Side-chain recognition between a minibinder and a bacterial nucleotidyltransferase domain

The target is a bacterial nucleotidyltransferase domain with the sequence: MTFLIKKGWLENFVEEIKKGFGERIEFIGLQGSHGRGEASKESDIDVVVILDKLGMKDLEKYDEIISKMEDREKICGFISGKEELSCWEKADVFQFYYDTEPLVGNLDFILPTIKKSDIRRAILVGSCNIYHVCGHNIIHEKDLEILFSLYKGASFVLQAKYYYETGRYIKKKADLLPKLSEQDRKILEIYMEIKELENTTKEKFLNFSEELFNWASVLIKEHKMEEEN

The starting minibinder has the sequence: SLDLFRRSLARIEAFERENPGRVSPEFLRLLREYREAIEAARGFSSSGGSSGSGGVSSAQWQTLINLMFAVRREVRRVEQ

Here is the predicted structure of the unmutated complex.
Amino acid sequence: MTFLIKKGWLENFVEEIKKGFGERIEFIGLQGSHGRGEASKESDIDVVVILDKLGMKDLEKYDEIISKMEDREKICGFISGKEELSCWEKADVFQFYYDTEPLVGNLDFILPTIKKSDIRRAILVGSCNIYHVCGHNIIHEKDLEILFSLYKGASFVLQAKYYYETGRYIKKKADLLPKLSEQDRKILEIYMEIKELENTTKEKFLNFSEELFNWASVLIKEHKMEEEN
Amino acid sequence: SLDLFRRSLARIEAFERENPGRVSPEFLRLLREYREAIEAARGFSSSGGSSGSGGVSSAQWQTLINLMFAVRREVRRVEQ
Repeated sequence: MTFLIKKGWLENFVEEIKKGFGERIEFIGLQGSHGRGEASKESDIDVVVILDKLGMKDLEKYDEIISKMEDREKICGFISGKEELSCWEKADVFQFYYDTEPLVGNLDFILPTIKKSDIRRAILVGSCNIYHVCGHNIIHEKDLEILFSLYKGASFVLQAKYYYETGRYIKKKADLLPKLSEQDRKILEIYMEIKELENTTKEKFLNFSEELFNWASVLIKEHKMEEEN
Repeated sequence: SLDLFRRSLARIEAFERENPGRVSPEFLRLLREYREAIEAARGFSSSGGSSGSGGVSSAQWQTLINLMFAVRREVRRVEQ
């Protein structure tokens, strides 16, 4: 489970980006499963590079830099100009901010752009997606891997919900668990159980699916978007 | 990130290899679209999304889910 990026790779990446872009660098970070310490051998290396501005020549230079690095085929992630990121859909950028491990600089310029209504929208969109796909899976796919992916998504929705209610973001799921209400905690407990399963009974699959489906239904109804007068 | 979709793709590609001549043109078209959508999600447009899927936007995730379901539906038709 705990595959690590080759020693020195990230340092070399940062060094090469600094050589190529210098003071134009606003931020370099690591995202995704590597950023969370959850990577497998097959995991992408999700690196984030934010420049003051991003043009075609910058993209060509970035391509040249990463084309010379080991594991080029695993390199994914995000490159952007500062202004474009500042204008990004806030429901998406909220978790981008908290899910990215900084290597150089920080993304704090994004925080003032995020409103409470953006967090509510993130919860609504996330719960709608889970509700839909969970229902589809019960009816058609009946696939444990899909159910696991939905519970993983629910764990991120729970982080957003906790932040919405308290103003605090708790990145580690183990630290979040004791802070949750009984209903929300049950969802996270099931997530932790499912991720250790290779197989399950039909009865348990249906029970876990029902718990998730009903939980998502409640969140949808509780987080509908309302106009403020 | 993309782990669910990549593993599903690998299984579907194995299914195609094991069932020569049994898959439809629609299956092949959907499989191609699915493969292309996974690759597109790997590019510089990959980022954290509101669904909490890590590294893909909500829109990209929905596209991948829909394509995966469509291809898996075609697999089920062949298995009949």

All structures and binding effects described here are computed predictions, and none is an experimental measurement.

The first trial, F69Y, is expected to reduce affinity sharply relative to the starting design, which remains the reference for comparison. Phe69, in the binder's third helix, lies against Val133, His136 and Glu141 of the target. With tyrosine there, no reliable binding arrangement emerges. The only addition is a hydroxyl, which suggests that the site has little tolerance for extra length or polarity.

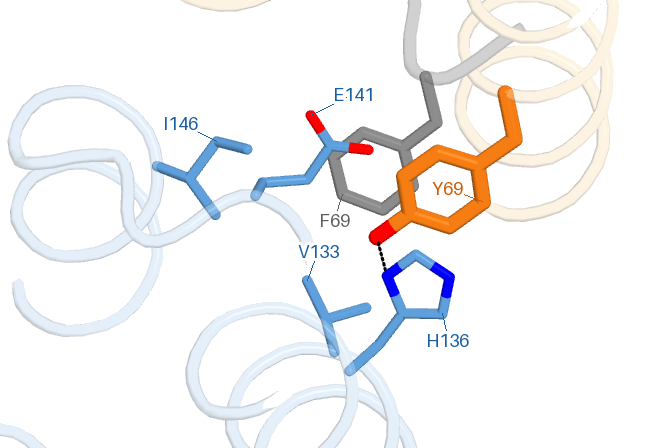
F69Y beside target Val133, His136, Glu141 and Ile146, with the old side chain gray, the new one orange and target residues blue. In every panel, a dashed line is a polar contact in that particular model; the text follows the consensus of the predictions, so the two can differ.

With S8N/S50A/W61Y, computed binding goes up, and this variant becomes the reference. In the binder's loop, Ser50 touches target Ala91 and Ala122 and hydrogen-bonds to Asp92, whereas Ala50 bonds through its backbone to Gln95. Tyr61, in the third helix, covers target Asn129 and Val133 as tryptophan does. Asn8, in the first helix, grazes target Glu145, while binder Ser58 loses its hydrogen bond to Asn129. The gain cannot be assigned to any one mutation.

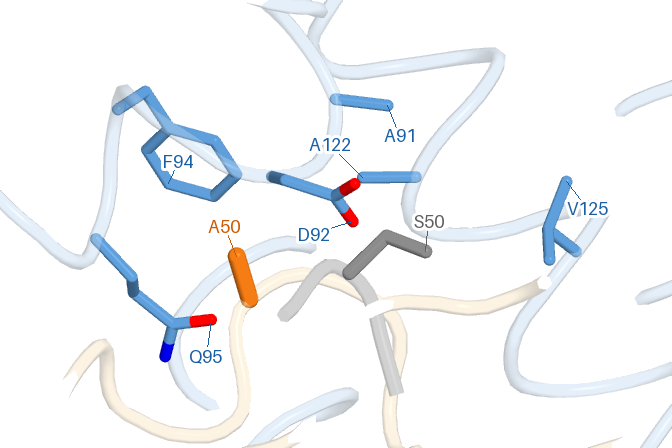
S50A among target Ala91, Asp92, Gln95 and Ala122.

F44L/I65N/M68E scores far below the reference and cannot be placed on the target with confidence. In the reference, binder Phe44 rests on target Phe78 and Trp88, Ile65 on Val133, and Met68 on Ile146. Removing an aromatic ring and putting polar or charged groups against hydrocarbon surfaces could each be costly.

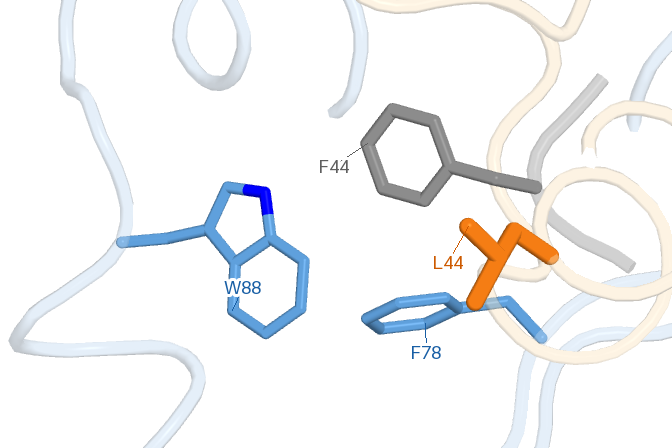
F44L near target Phe78 and Trp88, with the variant overlaid on the earlier design's pose.

For R42D/G52L/Y61I, the predicted effect is strongly negative, and the binding geometry becomes uncertain. Arg42, in the binder's second helix, forms a salt bridge with target Asp44, hydrogen-bonds to the Glu73 backbone and leans on Cys76. Aspartate would bring a like charge toward Asp44. The variant also removes the ring of binder Tyr61 and enlarges Gly52 near target Gly153, so the cause is unresolved.

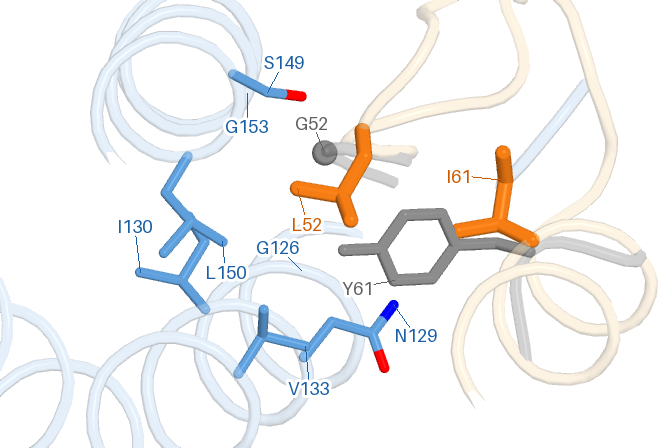
G52L and Y61I near target Asn129, Val133 and Gly153, with the variant overlaid on the earlier design's pose.

N8I/R42I sends computed binding steeply down, again without a dependable model of the complex. Isoleucine can supply neither the charge nor the side-chain hydrogen bonding of binder Arg42. Since binder Asn8 only brushes the target, the arginine is the likelier loss.

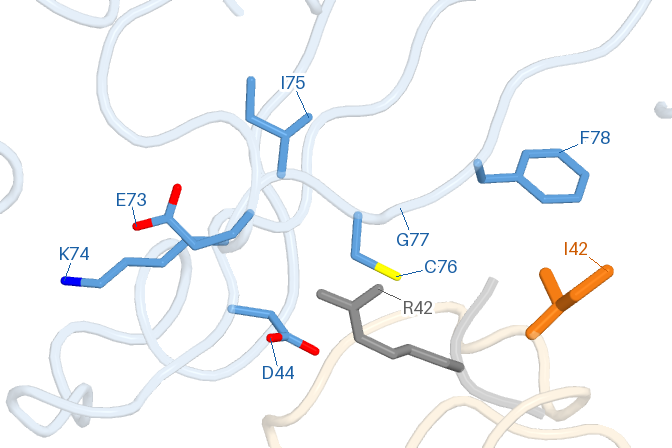
R42I near target Asp44, Glu73 and Cys76, with the variant overlaid on the earlier design's pose.

R42K/S57N/M68H is expected to reduce affinity greatly, and its placement is uncertain. Lysine keeps the charge at binder position 42 but lacks arginine's broad guanidinium group, which may be needed to engage target Asp44 and the Glu73 backbone together. However, the variant also replaces binder Met68 with a more polar ring and alters Ser57, at the loop's fringe near target Asp92.

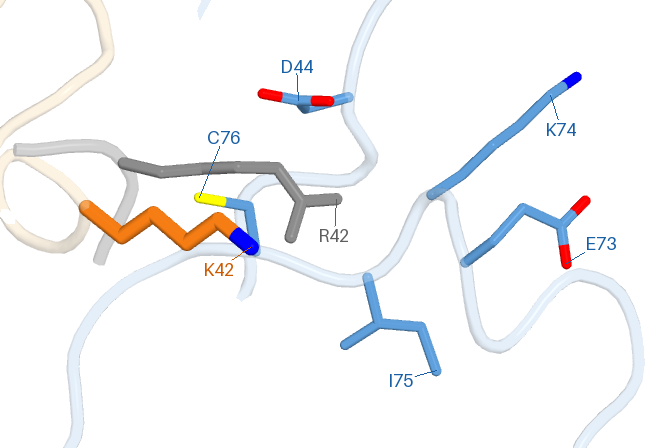
R42K near target Asp44, Glu73 and Cys76.

N8W/F44M scores below the reference and has no well-defined bound position. Methionine, like leucine earlier, keeps binder position 44 hydrophobic without offering a flat face to target Phe78 and Trp88. Aromatic packing may matter here, although the bulky Trp8 in the binder could also be responsible.

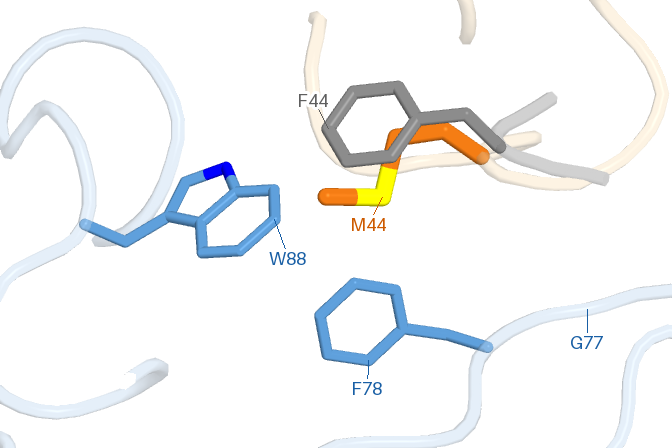
F44M beside target Gly77, Phe78 and Trp88.

R6P/S46F/M68Y has a large negative predicted effect, and no convincing complex forms in the model. Proline removes the salt bridge from binder Arg6 to target Asp44 and may distort the first helix. Large rings also replace binder Ser46, against target Gln31, and the flexible Met68, against Ile146. Any of these could disturb the fit.

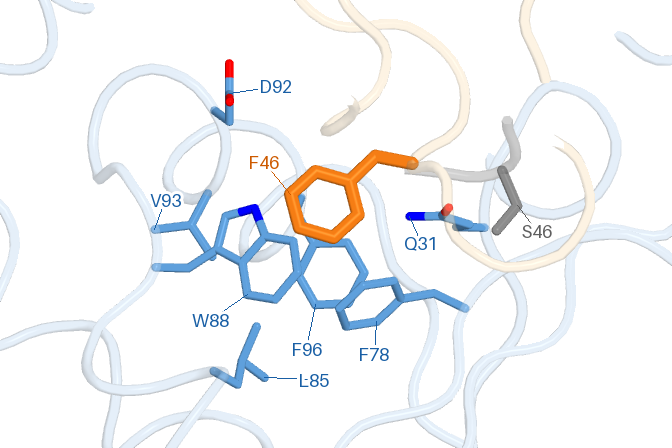
S46F near target Gln31, Phe78, Trp88 and Phe96.

With R11K/A50S, computed binding is essentially unchanged, and the reference stays. Binder Lys11 preserves the salt bridge to target Glu145, so either cation seems serviceable. Binder Ser50 shifts its backbone hydrogen bond from target Gln95 to Asp92 and touches Val125, while neighboring Ser51 picks up Gln95 and Val157. The loop appears to have alternative arrangements of similar value.

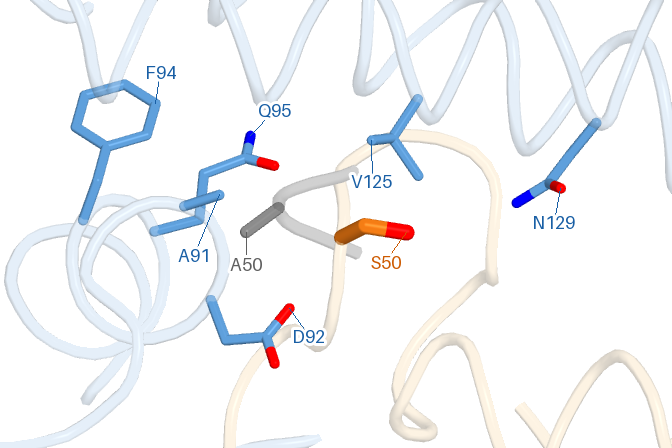
A50S near target Asp92, Gln95 and Val125.

R7N/R72Q is expected to reduce affinity severely, leaving the binder's position in doubt. In the reference, binder Arg7 pairs with target Glu145, and Arg72, in the third helix, pairs with Glu141 and Asp143. The shorter, neutral amides can donate hydrogen bonds but cannot balance this acidic patch, which plausibly explains the drop.

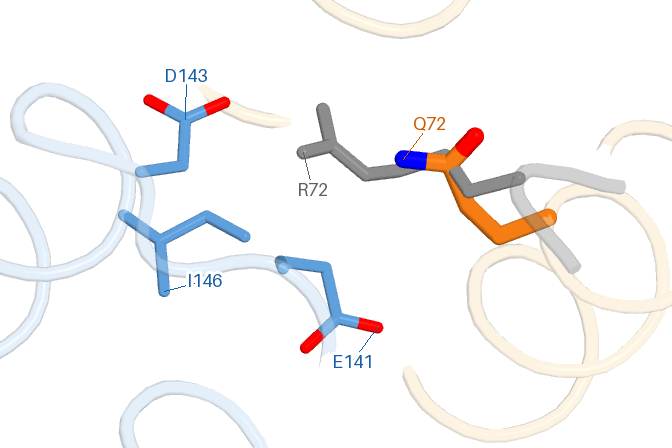
R72Q near target Glu141, Asp143 and Ile146.

G52F scores level with the reference and is not carried forward. Binder Gly52 makes only glancing contact with target Gly153, and phenylalanine finds no lasting partner. Added hydrophobic bulk seems to offer little unless it settles against a surface.

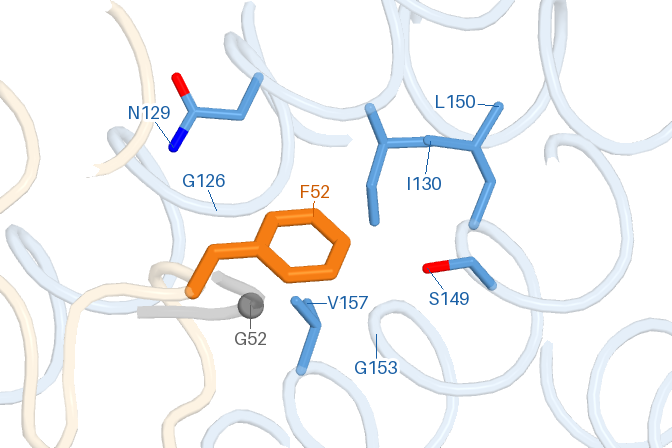
G52F near target Leu150, Gly153 and Val157.

S47M is expected to enhance affinity greatly and becomes the reference. Ser47, in the binder's loop, offers a backbone hydrogen bond to target Gln31. Met47 instead reaches into a largely hydrophobic pocket lined by target Phe78, Trp88, Asp92, Val93 and Phe96. Around it, new hydrogen bonds join binder Ser45 to target Asp46, the Gly48 backbone to that of Asp92, and Ser51 to the Ala91 backbone. This single mutation accounts for the gain, probably because a flexible nonpolar chain fills the pocket and steadies the loop.

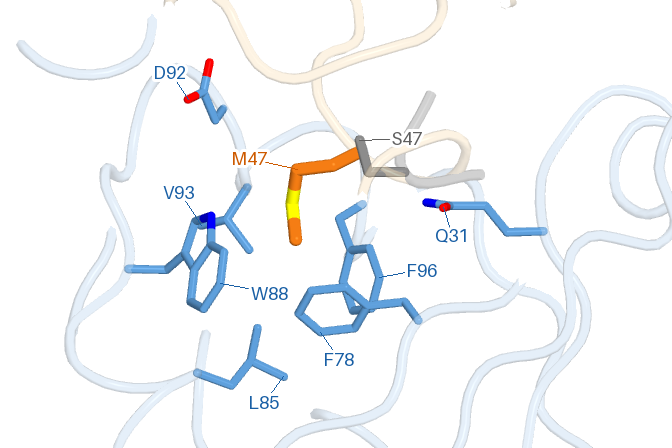
S47M among target Phe78, Trp88, Asp92, Val93 and Phe96.

F69T takes computed binding far down, with no trustworthy placement. Threonine is probably too short to cover target Val133, His136 and Glu141 as binder Phe69 does. Together with the tyrosine result, this suggests a need for phenylalanine's particular size and nonpolar character.

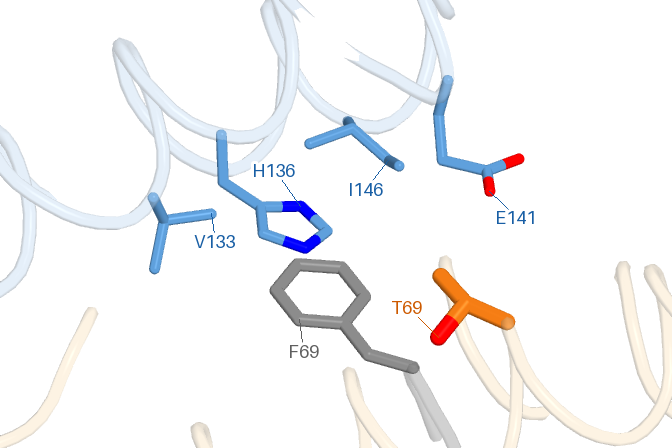
F69T beside target Val133, His136, Glu141 and Ile146.

The predicted effect of N8S/F44Y/F69Y is heavily negative. Binder Ser8 gives up the hydrogen bond that Asn8 now makes to target Glu145, while Tyr44 retains the packing on Phe78 and Trp88. Binder Tyr69 still meets target His136 and Glu141 but loses Val133. Because F69Y alone is also unfavorable in the starting design, it is the leading suspect.

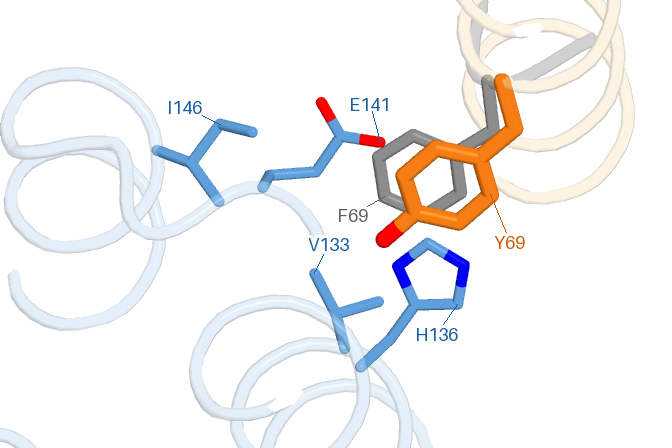
F69Y with target Val133, His136, Glu141 and Ile146.

R7V/R76L scores far below the reference. The salt bridges from binder Arg7 to target Glu145 and from Arg76 to Glu141 vanish, and neither replacement holds a contact. Binder Asn8 and Arg11 also let go of Glu145, suggesting that the first helix's polar contacts depend on one another.

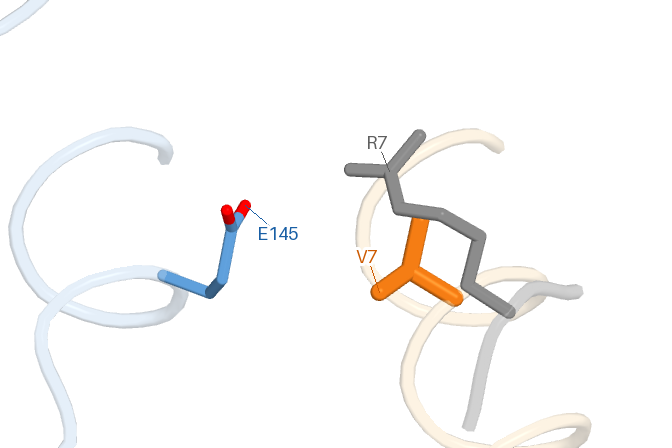
R7V near target Glu145.

For L2F/Q62R, the predicted effect is positive, and the variant becomes the reference. In the binder's third helix, Gln62 scarcely reaches target Asn129, whereas the longer Arg62 hydrogen-bonds to it. Phe2, in the first helix, skims target Asp44 where leucine has no stable contact, and binder Ser46 loses a hydrogen bond to Gln31. The new bond to Asn129 is a plausible source of the gain, though neither mutation is tested alone.

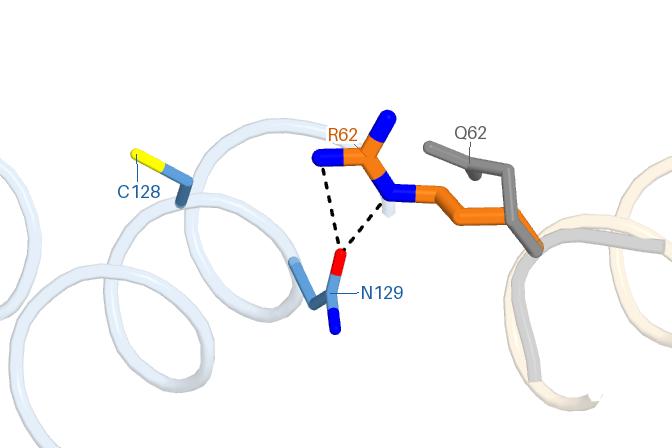
Q62R beside target Cys128 and Asn129.

G48N/A50V is expected to reduce affinity despite making new contacts. Binder Asn48 hydrogen-bonds to target Asp99, and Val50 adds Ala160 to the alanine's contacts with Gln95, Ala122 and Val157. In exchange, binder Ser51 loses its packing and hydrogen bond with target Ala91, and Ser58 its backbone bond to Asp92. The larger residues may push the loop out of a better arrangement.

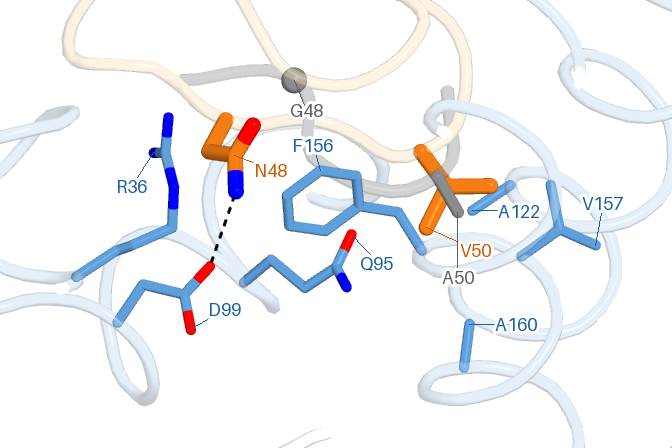
A50V and G48N near target Gln95, Asp99, Ala122, Val157 and Ala160.

G43N leaves computed binding about where it is, and the reference is retained. Binder Gly43 lightly touches target Cys76, Gly77 and Phe78, whereas Asn43 forms a main-chain hydrogen bond with Ile79. Binder Arg42 gains a main-chain bond to target Gly77 and packing on Glu73 but loses its salt bridge to Asp44, which binder Asp3 now approaches with a like charge. The gains and losses appear to cancel.

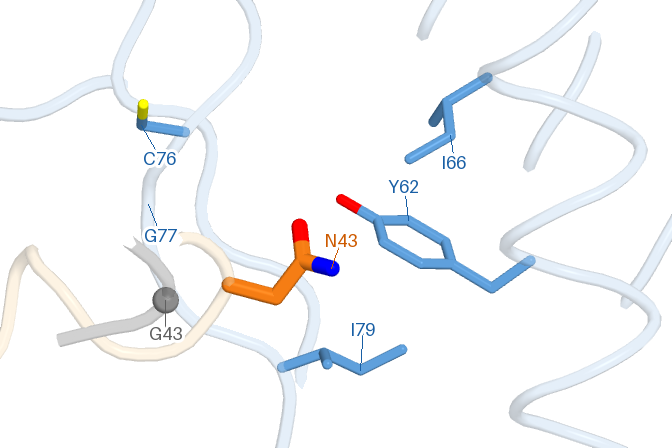
G43N near target Cys76, Gly77 and Ile79.

The best design overall carries L2F/S8N/S47M/S50A/W61Y/Q62R. It has a confidently modelled interface and scores far above the starting design. Its sequence is: SFDLFRRNLARIEAFERENPGRVSPEFLRLLREYREAIEAARGFSSMGGASGSGGVSSAQYRTLINLMFAVRREVRRVEQ

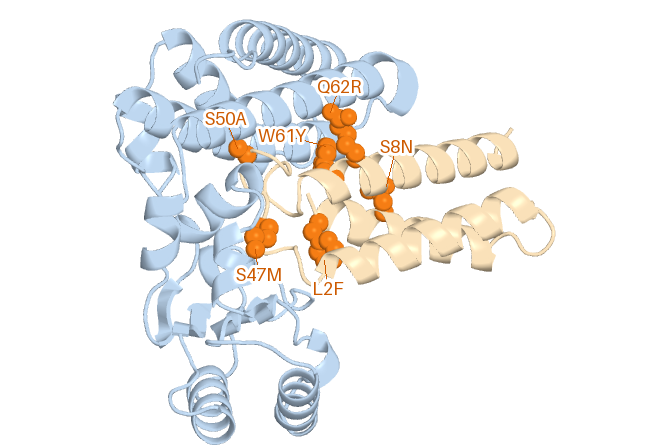
The final complex, with the target pale blue, the binder pale orange and side chains that differ from the start as orange spheres.

The predictions favor a binder that combines fitted hydrophobic side chains with positive charges. The clearest single-mutation evidence supports methionine at binder position 47, in the pocket of target Phe78, Trp88, Val93 and Phe96, and phenylalanine at 69, against Val133 and His136. Combined mutations give weaker support for an aromatic ring at binder position 44 on target Trp88, and for keeping Tyr61 and Ile65 on Val133 and Met68 on Ile146.

The target's acidic residues are best met, in these models, by basic ones: binder Arg6 and Arg42 at target Asp44, Arg7 and either arginine or lysine at position 11 at Glu145, Arg72 at Glu141 and Asp143, and Arg76 at Glu141. Binder Arg62 adds a hydrogen bond to target Asn129, and small residues at binder positions 48 and 50 appear to preserve the loop's bonds to target Ala91 and Asp92. The predictions argue against neutralizing the arginines, adding polarity at the hydrophobic contacts, replacing Phe69 with tyrosine or threonine, and gaining loop contacts at the expense of existing ones.